# Antibody Fv designs against a Cytophagales ABC transporter ATPase

Target sequence, possibly a single domain of the protein: MLIPIPQLPPSARTWIYQANRALLSPEVEIIKSALTEFCQQWAAHGQPLESNFEIRENRFVILLVNEETHAASGCSIDGSVRVMKGLQQQLGIDFFDRTQVPFWIENQIQTFPTTQLKAAFATGQLTSQSITFNTLAATKSELDQSWKMLAEKSWLIKYWPKPALS

Starting Fv, with heavy (HC) and light (LC) chains each numbered sequentially: VH: QVQLVQSGAEVKKPGSSVKVSCKASGGTSTFSLYSWVRQAPGQGLEWMGSILTSSGLTNYAQKFQGRVTITADESTSTAYMELSSLRSEDTAVYYCARLSFLDDLHWGQGTLVTVSS VL: DIQMTQSPSSVSASVGDRVTITCRASQGISSFLNWYQQKPGKAPKLLIYAGNKLQSGVPSRFSGSGSGTDFTLTISSLQPEDFATYYCQQDYRQQTFGQGTKVEIK

A model of the two together, with the target as the first chain:
Amino acid sequence: MLIPIPQLPPSARTWIYQANRALLSPEVEIIKSALTEFCQQWAAHGQPLESNFEIRENRFVILLVNEETHAASGCSIDGSVRVMKGLQQQLGIDFFDRTQVPFWIENQIQTFPTTQLKAAFATGQLTSQSITFNTLAATKSELDQSWKMLAEKSWLIKYWPKPALS
Amino acid sequence: QVQLVQSGAEVKKPGSSVKVSCKASGGTSTFSLYSWVRQAPGQGLEWMGSILTSSGLTNYAQKFQGRVTITADESTSTAYMELSSLRSEDTAVYYCARLSFLDDLHWGQGTLVTVSS
Amino acid sequence: DIQMTQSPSSVSASVGDRVTITCRASQGISSFLNWYQQKPGKAPKLLIYAGNKLQSGVPSRFSGSGSGTDFTLTISSLQPEDFATYYCQQDYRQQTFGQGTKVEIK
């Protein structure tokens, strides 16, 4: 059941799918059409799920679902994965590569593989003041509170150069 | 319960075309992915292409690009696969498969297409 | 195209045997790997999806493992109804099937 995002509770669960490249306008329209139909018909155990979606930065597809009645979350996840898998196959877009970490650099999204992050921070290519995205947000409230964020305020702390004194 | 019923067997001459239909009954969503997969006698499964029904967006395997056309008619819940310039090596059973975003994967019964001179 | 290489091409086995079939992708496909069973004259039947998830109604003696490029289907104790041909299929980008593994009675 499609519900306007402001009417979803702050505890609404979020799922963030990151495209491997910027989405083109025709692709955004295809994704919107698919997710509108999905959210209108999405149900768990015969009960409609209150849900919506948004697309941010022409890159991130965000699903929001009200789970306050409690989790049919296994069935809910499988349904959203099927939608995104169908879109991936038909558009040639990878929504499932979780190794690519996004940064806001020169008014564009640039991604770094997780295997390169430690070196990028050590050489100064990325810094504590670099801007990343809160792609690990699990609730609407987390998403609303912090979307673009400084690397020093994020989960990226494990990739920072070790201090000379510990 | 979703059921997929395909059109009957066909015998075709080299150089002609064949159009196989796949009709879905049951299910709860009009937004689905129809895939066409063929199997030559004694051979493995070969994906030919897919269509996303609400957008009409198609995706074809490189081997069949230019010879295959996949379409869908949402008003009759029917997908079609047309293969042109038939050769003897196109003799196969042609399957449709439907993945709905809300339902599980379902397969048609298969359609034998025989290409002989 | 992503190529899928399946081995072995055939297996002779007895009821009760453990059977293992492998599938290798030519490039990374995450966990977007499916396993199908096919009997003569029948459409393929989905057994395992997303690398390791058991399809509804499929016996628990079937299991899948692996991610990235290397995947395995295991039948823990072969039953008479399991003599069939098995296919892996990637659905990460387009779709590609392995060449099949025929499991025959010994």

All structures and effects below come from a prediction model's assessment of the interface, not from measurement.

## HC L33G + HC T58N + HC L99V

This mutant was predicted to weaken binding sharply compared with the starting design. HC L33 had packed against target Q90, which HC T58 only grazed, and HC L99 had rested on target R82. Shortening both leucines may have removed support at two places, but the mutant had no reliable pose to confirm this.

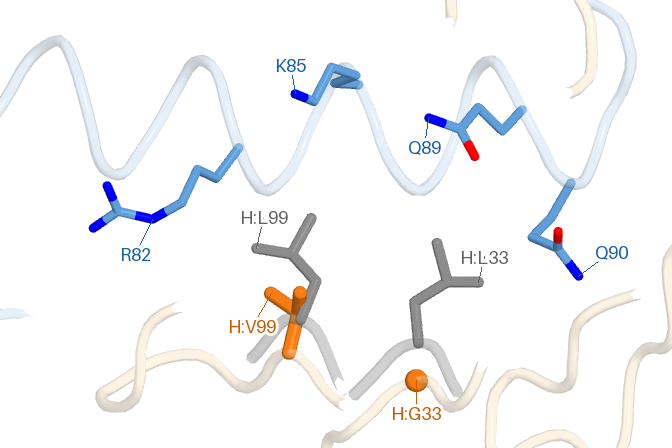
HC L99V and HC L33G, overlaid on the earlier pose near target R82, K85, Q89 and Q90, with old side chains gray, new ones orange and target residues blue. Dashes in these pictures mark polar contacts in a single prediction; only those that persist from model to model count as bonds in the text.

## HC L33T + LC K53M

The pair was predicted to destabilize the complex severely, and its placement was uncertain. Threonine is shorter than the leucine that had met target Q90, and neutral methionine cannot replace the salt bridge from LC K53 to target D78. Either loss could have mattered.

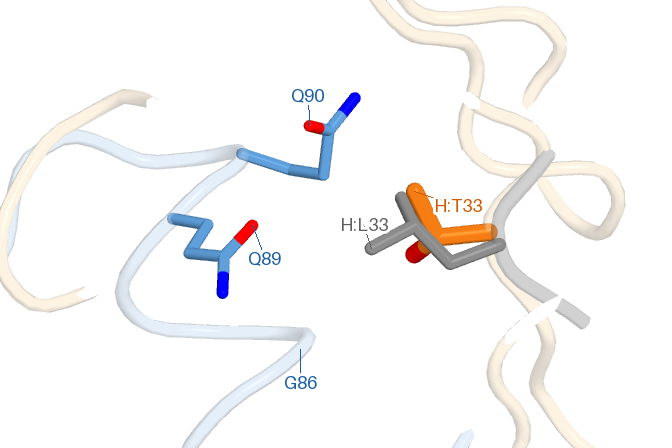
HC L33T, overlaid on the earlier pose beside target G86, Q89 and Q90.

## HC F101L + LC D91L

Predicted binding weakened greatly with these changes. HC F101 had packed on target V83 and made a backbone hydrogen bond to R82. LC D91 had formed a salt bridge with target K85 and a backbone hydrogen bond to Q89. No dependable pose emerged, but leucine in place of aspartate would leave that lysine without its charged partner.

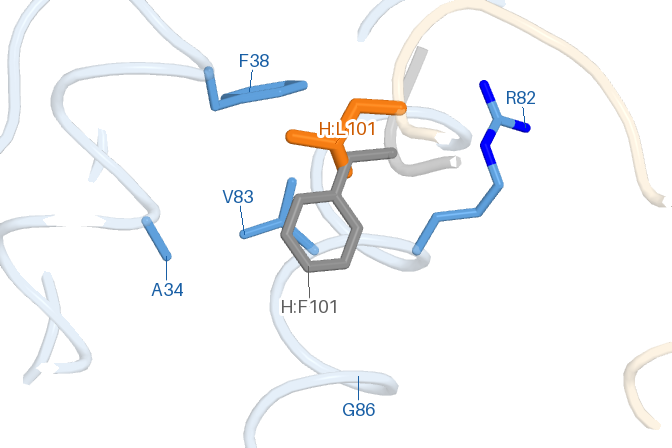
HC F101L, overlaid on the earlier pose among target A34, F38, R82, V83 and G86.

## HC L33Y + LC D91Q

This combination was also predicted to weaken binding substantially, with no settled pose. Glutamine at LC 91 stayed polar but lacked the charge that had paired with target K85. Tyrosine at HC 33 may have crowded target Q90. Larger and smaller residues there had now both fared poorly, though always alongside other changes.

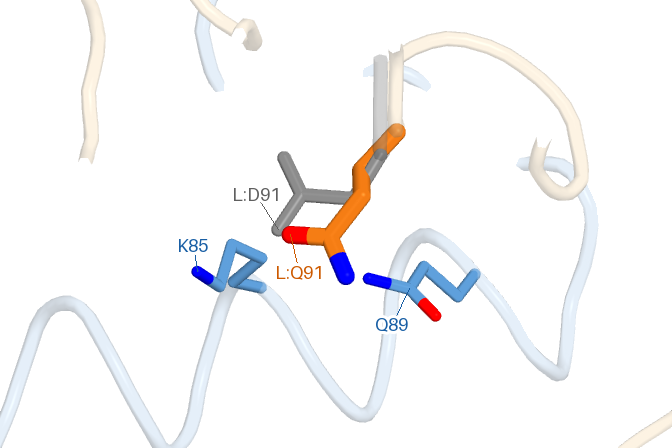
LC D91Q, overlaid on the earlier pose next to target K85 and Q89.

## HC L102F + LC Q55H

These changes left predicted binding essentially unchanged and were not kept. HC F102 retained the leucine's packing on target F38 and Q41 and also reached W42, while neither residue at LC 55 made steady contact. Elsewhere, HC S29 and the HC F31 backbone lost their hydrogen bonds to target E37, perhaps offsetting the added aromatic packing.

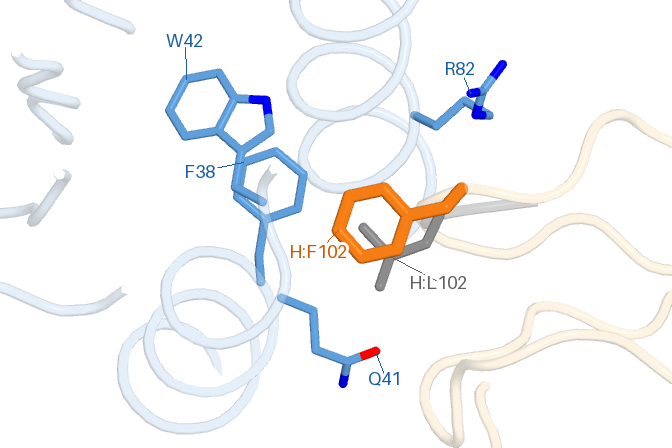
HC L102F with target F38, Q41, W42 and R82.

## HC T30R + HC L52R

The two arginines were predicted to destabilize the complex markedly. HC T30 had hydrogen bonded to target E37 through both backbone and side chain, and HC L52 had packed on target Q90. Arginine can pair with glutamate, but its length may have suited neither close contact. The pose was too uncertain to tell.

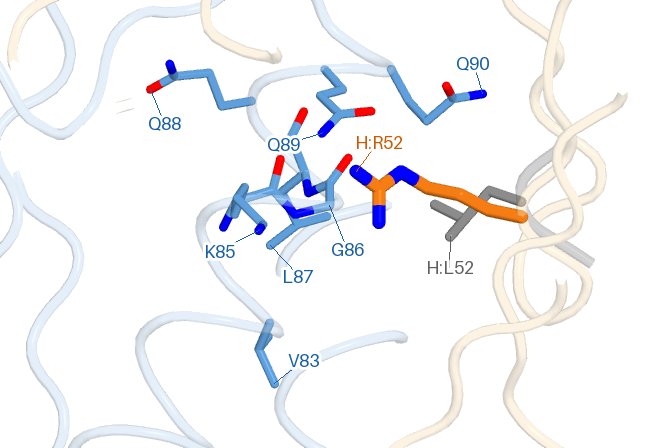
HC L52R, overlaid on the earlier pose along target V83 and K85 through Q90.

## HC L52R + HC L57I + HC S100V

A large weakening of binding was predicted for this mutant, which could not be placed reliably. HC L57 had packed on target I30, Q90 and L91, with a backbone hydrogen bond to Q90, whereas HC S100 had only brushed target R82. Adding charge at HC 52 and shifting the branch point at HC 57 may have disturbed the fit around Q90.

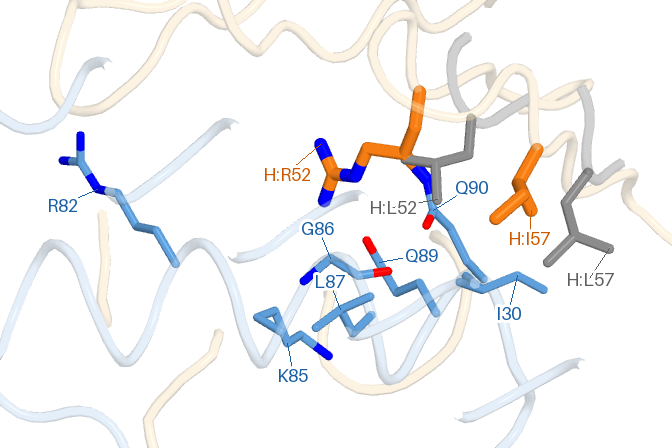
HC L52R and HC L57I near target I30, L87, Q89 and Q90.

## HC S29Q + HC F31H + LC D91Q

Together these were predicted to weaken binding heavily. HC S29 and the HC F31 backbone had hydrogen bonded to target E37, and the phenyl ring had packed on A34 and E37. Glutamine is longer than serine, histidine is more polar than phenylalanine, and the charge facing target K85 was again removed. Without a trustworthy pose, these costs remained conjectural.

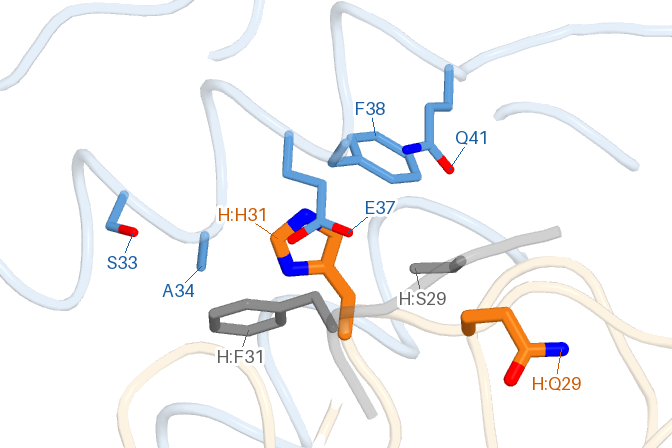
HC F31H and HC S29Q, overlaid on the earlier pose by target S33, A34, E37, F38 and Q41.

## HC L57V + HC S100Y

The complex was predicted to be far less stable with this pair, and its geometry was unresolved. Valine may have been too short to span target I30, Q90 and L91 as leucine had. Tyrosine added considerable bulk where a small serine had just touched target R82.

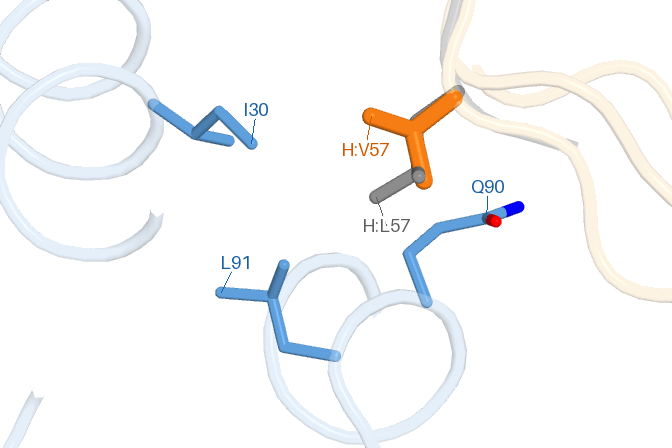
HC L57V with target I30, Q90 and L91.

## HC S29Y + HC N59T + LC Y92R

These changes were predicted to weaken binding drastically and gave no convincing pose. All three replaced hydrogen-bonding residues: HC S29 had bonded to target E37, HC N59 to the target Q89 backbone, and LC Y92 to target Q88 and D94. Arginine might have complemented D94, but could not reproduce the tyrosine ring's packing against it.

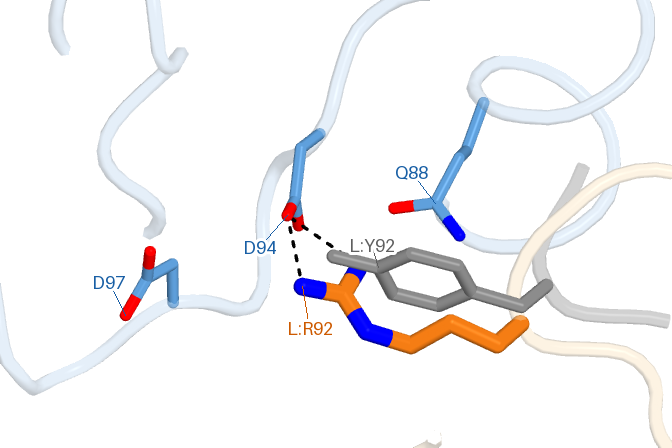
LC Y92R near target Q88, D94 and D97.

## HC L99E + LC S30V

This mutant was predicted to strengthen binding and became the best design so far. HC E99 traded the leucine's packing on target R82 for light contact with R82 and K85, and LC V30 grazed target F96 where serine had made no steady contact. A negative charge between two basic residues plausibly helped, although it formed no salt bridge here.

Other contacts appeared too: a backbone hydrogen bond between HC S50 and target Q90, packing of HC F101 on target G79, and a salt bridge from LC R93 to target D94. The gain could not be assigned to either change alone.

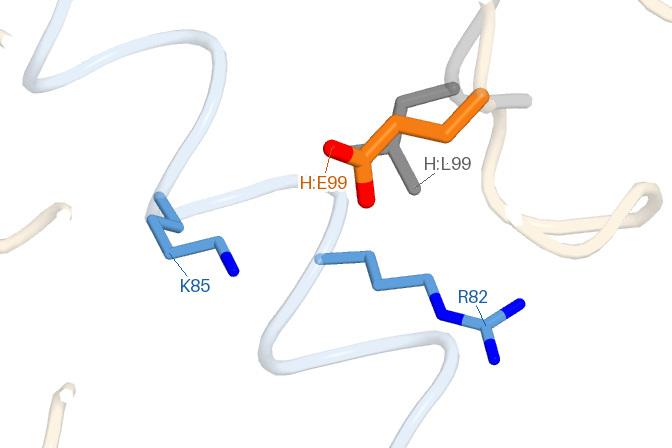
HC L99E with target R82 and K85.

## HC S29R + HC F101Y + LC D91F

Relative to the new best design so far, these changes were predicted to destabilize the complex greatly, leaving no clear pose. HC F101 had lain against target E37, F38, Q41, G79 and V83, where an added hydroxyl may have fitted poorly. The mutant also gave up the serine that bonded to target E37 and the aspartate paired with target K85.

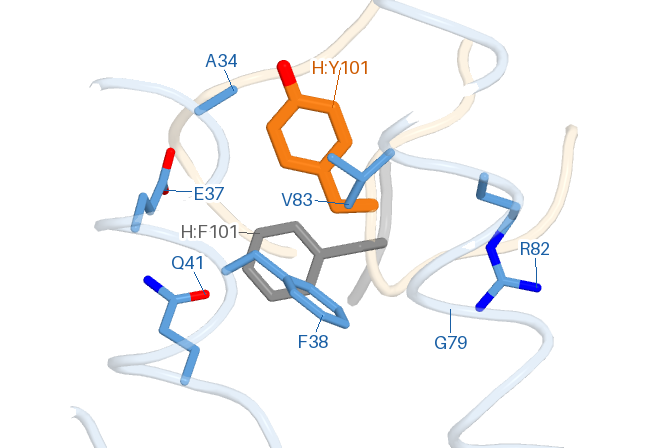
HC F101Y among target E37, F38, Q41, G79, R82 and V83.

## HC F31V + LC F32M

Binding was predicted to be much weaker with this pair. HC F31 had covered target S33, A34 and E37, and LC F32 had packed on target V81, K85 and F96. Both replacements were hydrophobic but lacked a broad, flat ring. Lost packing was a plausible cause, though no reliable pose was available.

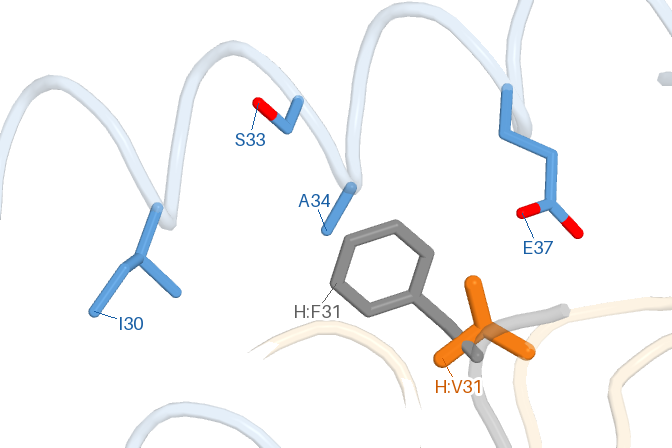
HC F31V, overlaid on the earlier pose near target I30, S33, A34 and E37.

## HC S54F + HC F101M + HC L102F

The three changes were predicted to stabilize the complex and were carried forward. HC F54 packed on target S33 and A34, where serine had made no steady contact. HC M101 kept target E37, F38 and V83, gave up Q41 and G79, and made a backbone hydrogen bond to R82. HC F102 extended the leucine's contact with target Q41 to F38 and W42.

HC F31 also gained target L87, while HC S50 lost its bond to target Q90 and HC L57 lost its packing on target I30. HC L102F had appeared earlier in a neutral mutant, so any benefit may have depended on its neighbors, perhaps with flexible methionine making room for the ring.

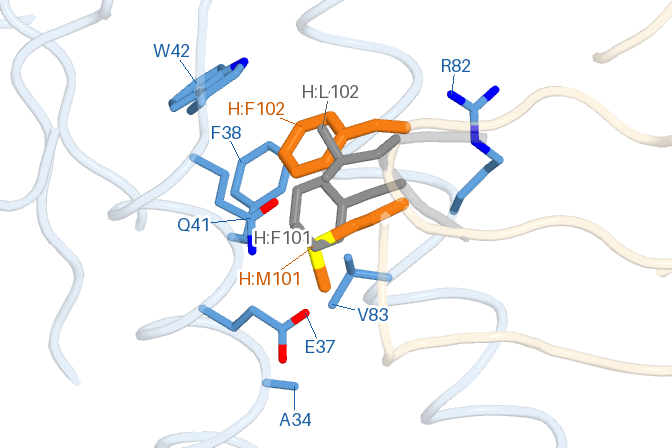
HC F101M and HC L102F with target E37, F38, Q41, W42, R82 and V83.

## HC Y34V + HC D104P

This pair was predicted to strengthen binding further and joined the best design so far. Neither new residue touched the target steadily, and proline removed the salt bridge from HC D104 to target R82. However, HC E99 now formed a salt bridge with target K85 and HC S50 regained its bond to target Q90, while HC F54 lost contact with target S33. The effect was probably indirect, perhaps through the shape of CDR-H3.

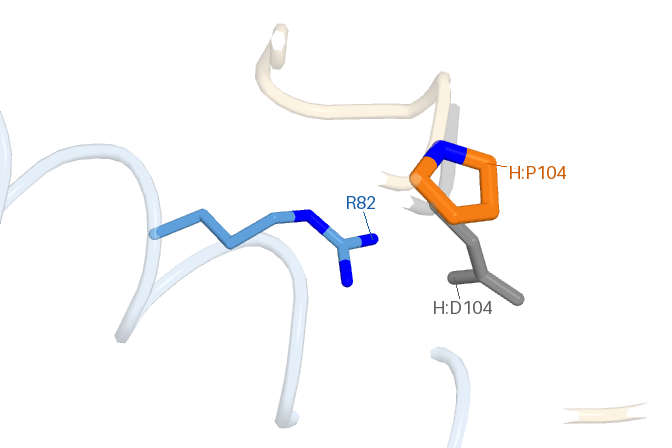
HC D104P with target R82.

## HC T30S + HC S55A

Predicted stability stayed about the same, and neither change was retained. HC S30 kept both of threonine's hydrogen bonds to target E37, suggesting that the methyl group was dispensable. HC A55 only skimmed target I30, where serine had no steady contact.

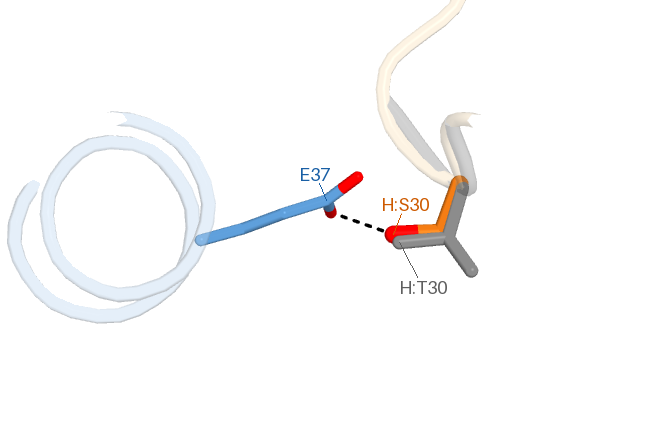
HC T30S with target E37.

## LC F32Y + LC Y49K

These changes were predicted to weaken binding considerably and were dropped. LC Y32 still packed on target K85 and F96. At framework position LC 49, however, tyrosine had packed on and hydrogen bonded to target D78, whereas lysine made no steady contact despite its complementary charge. HC E99 also lost its salt bridge to target K85, while HC T30 gained packing on target E37. The losses at D78 and K85 offered the likeliest explanation.

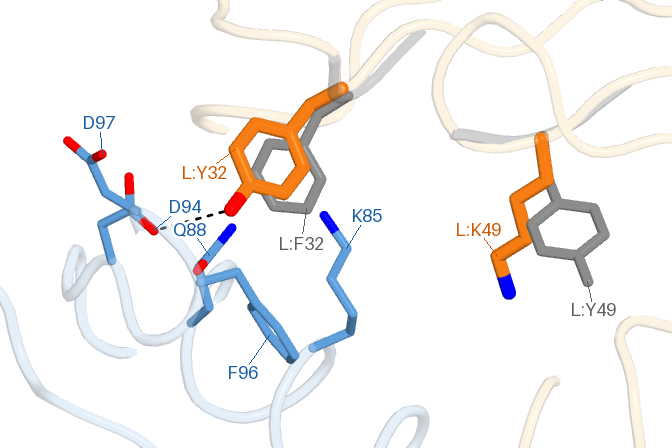
LC F32Y and LC Y49K, with the previous binder overlaid on the new pose, near target K85, Q88, D94, F96 and D97.

## Final design

The best design overall carried HC Y34V + HC S54F + HC L99E + HC F101M + HC L102F + HC D104P + LC S30V. It was predicted to bind far more strongly than the starting design, with a confidently modelled interface.

Final sequence: VH: QVQLVQSGAEVKKPGSSVKVSCKASGGTSTFSLVSWVRQAPGQGLEWMGSILTFSGLTNYAQKFQGRVTITADESTSTAYMELSSLRSEDTAVYYCARESMFDPLHWGQGTLVTVSS VL: DIQMTQSPSSVSASVGDRVTITCRASQGIVSFLNWYQQKPGKAPKLLIYAGNKLQSGVPSRFSGSGSGTDFTLTISSLQPEDFATYYCQQDYRQQTFGQGTKVEIK

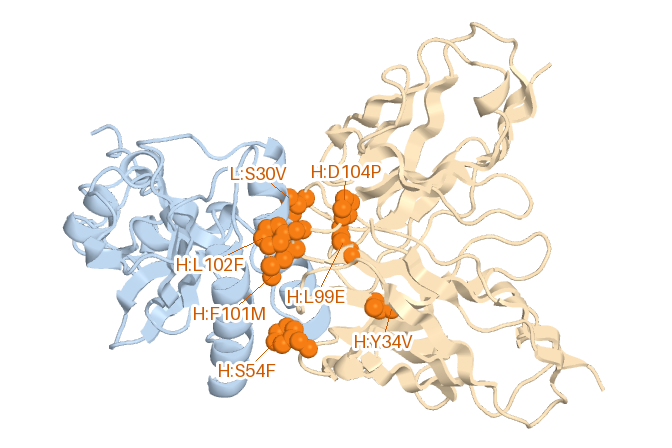
The whole final complex, with the target pale blue, the binder pale orange and side chains that differ from the start shown as orange spheres.

## What the predictions favor

The predictions favored acidic residues at LC 91 and HC 99, facing target K85. Target D78 was met by LC Y49 and LC K53, and target D94 by LC Y92 and LC R93. Target E37 suited small hydroxyl side chains: serine at HC 29 and either threonine or serine at HC 30.

Hydrophobic packing carried much of the rest. The favored arrangement had phenylalanines at HC 31 and HC 54 over target A34, methionine at HC 101 against target F38 and V83, and phenylalanine at HC 102 reaching target W42. LC F32 lay on target K85 and F96. Leucines at HC 33, 52 and 57 surrounded target Q90, with HC N59 bonded to the neighboring Q89 backbone.

The predictions argued against neutralizing LC D91, replacing those leucines, enlarging HC S29 or HC S100, or giving up the ring at HC 31. Swapping an established contact for a long basic side chain also fared poorly, even beside an acidic target residue. Every mutant combined several changes, so these preferences for individual positions remain inferences.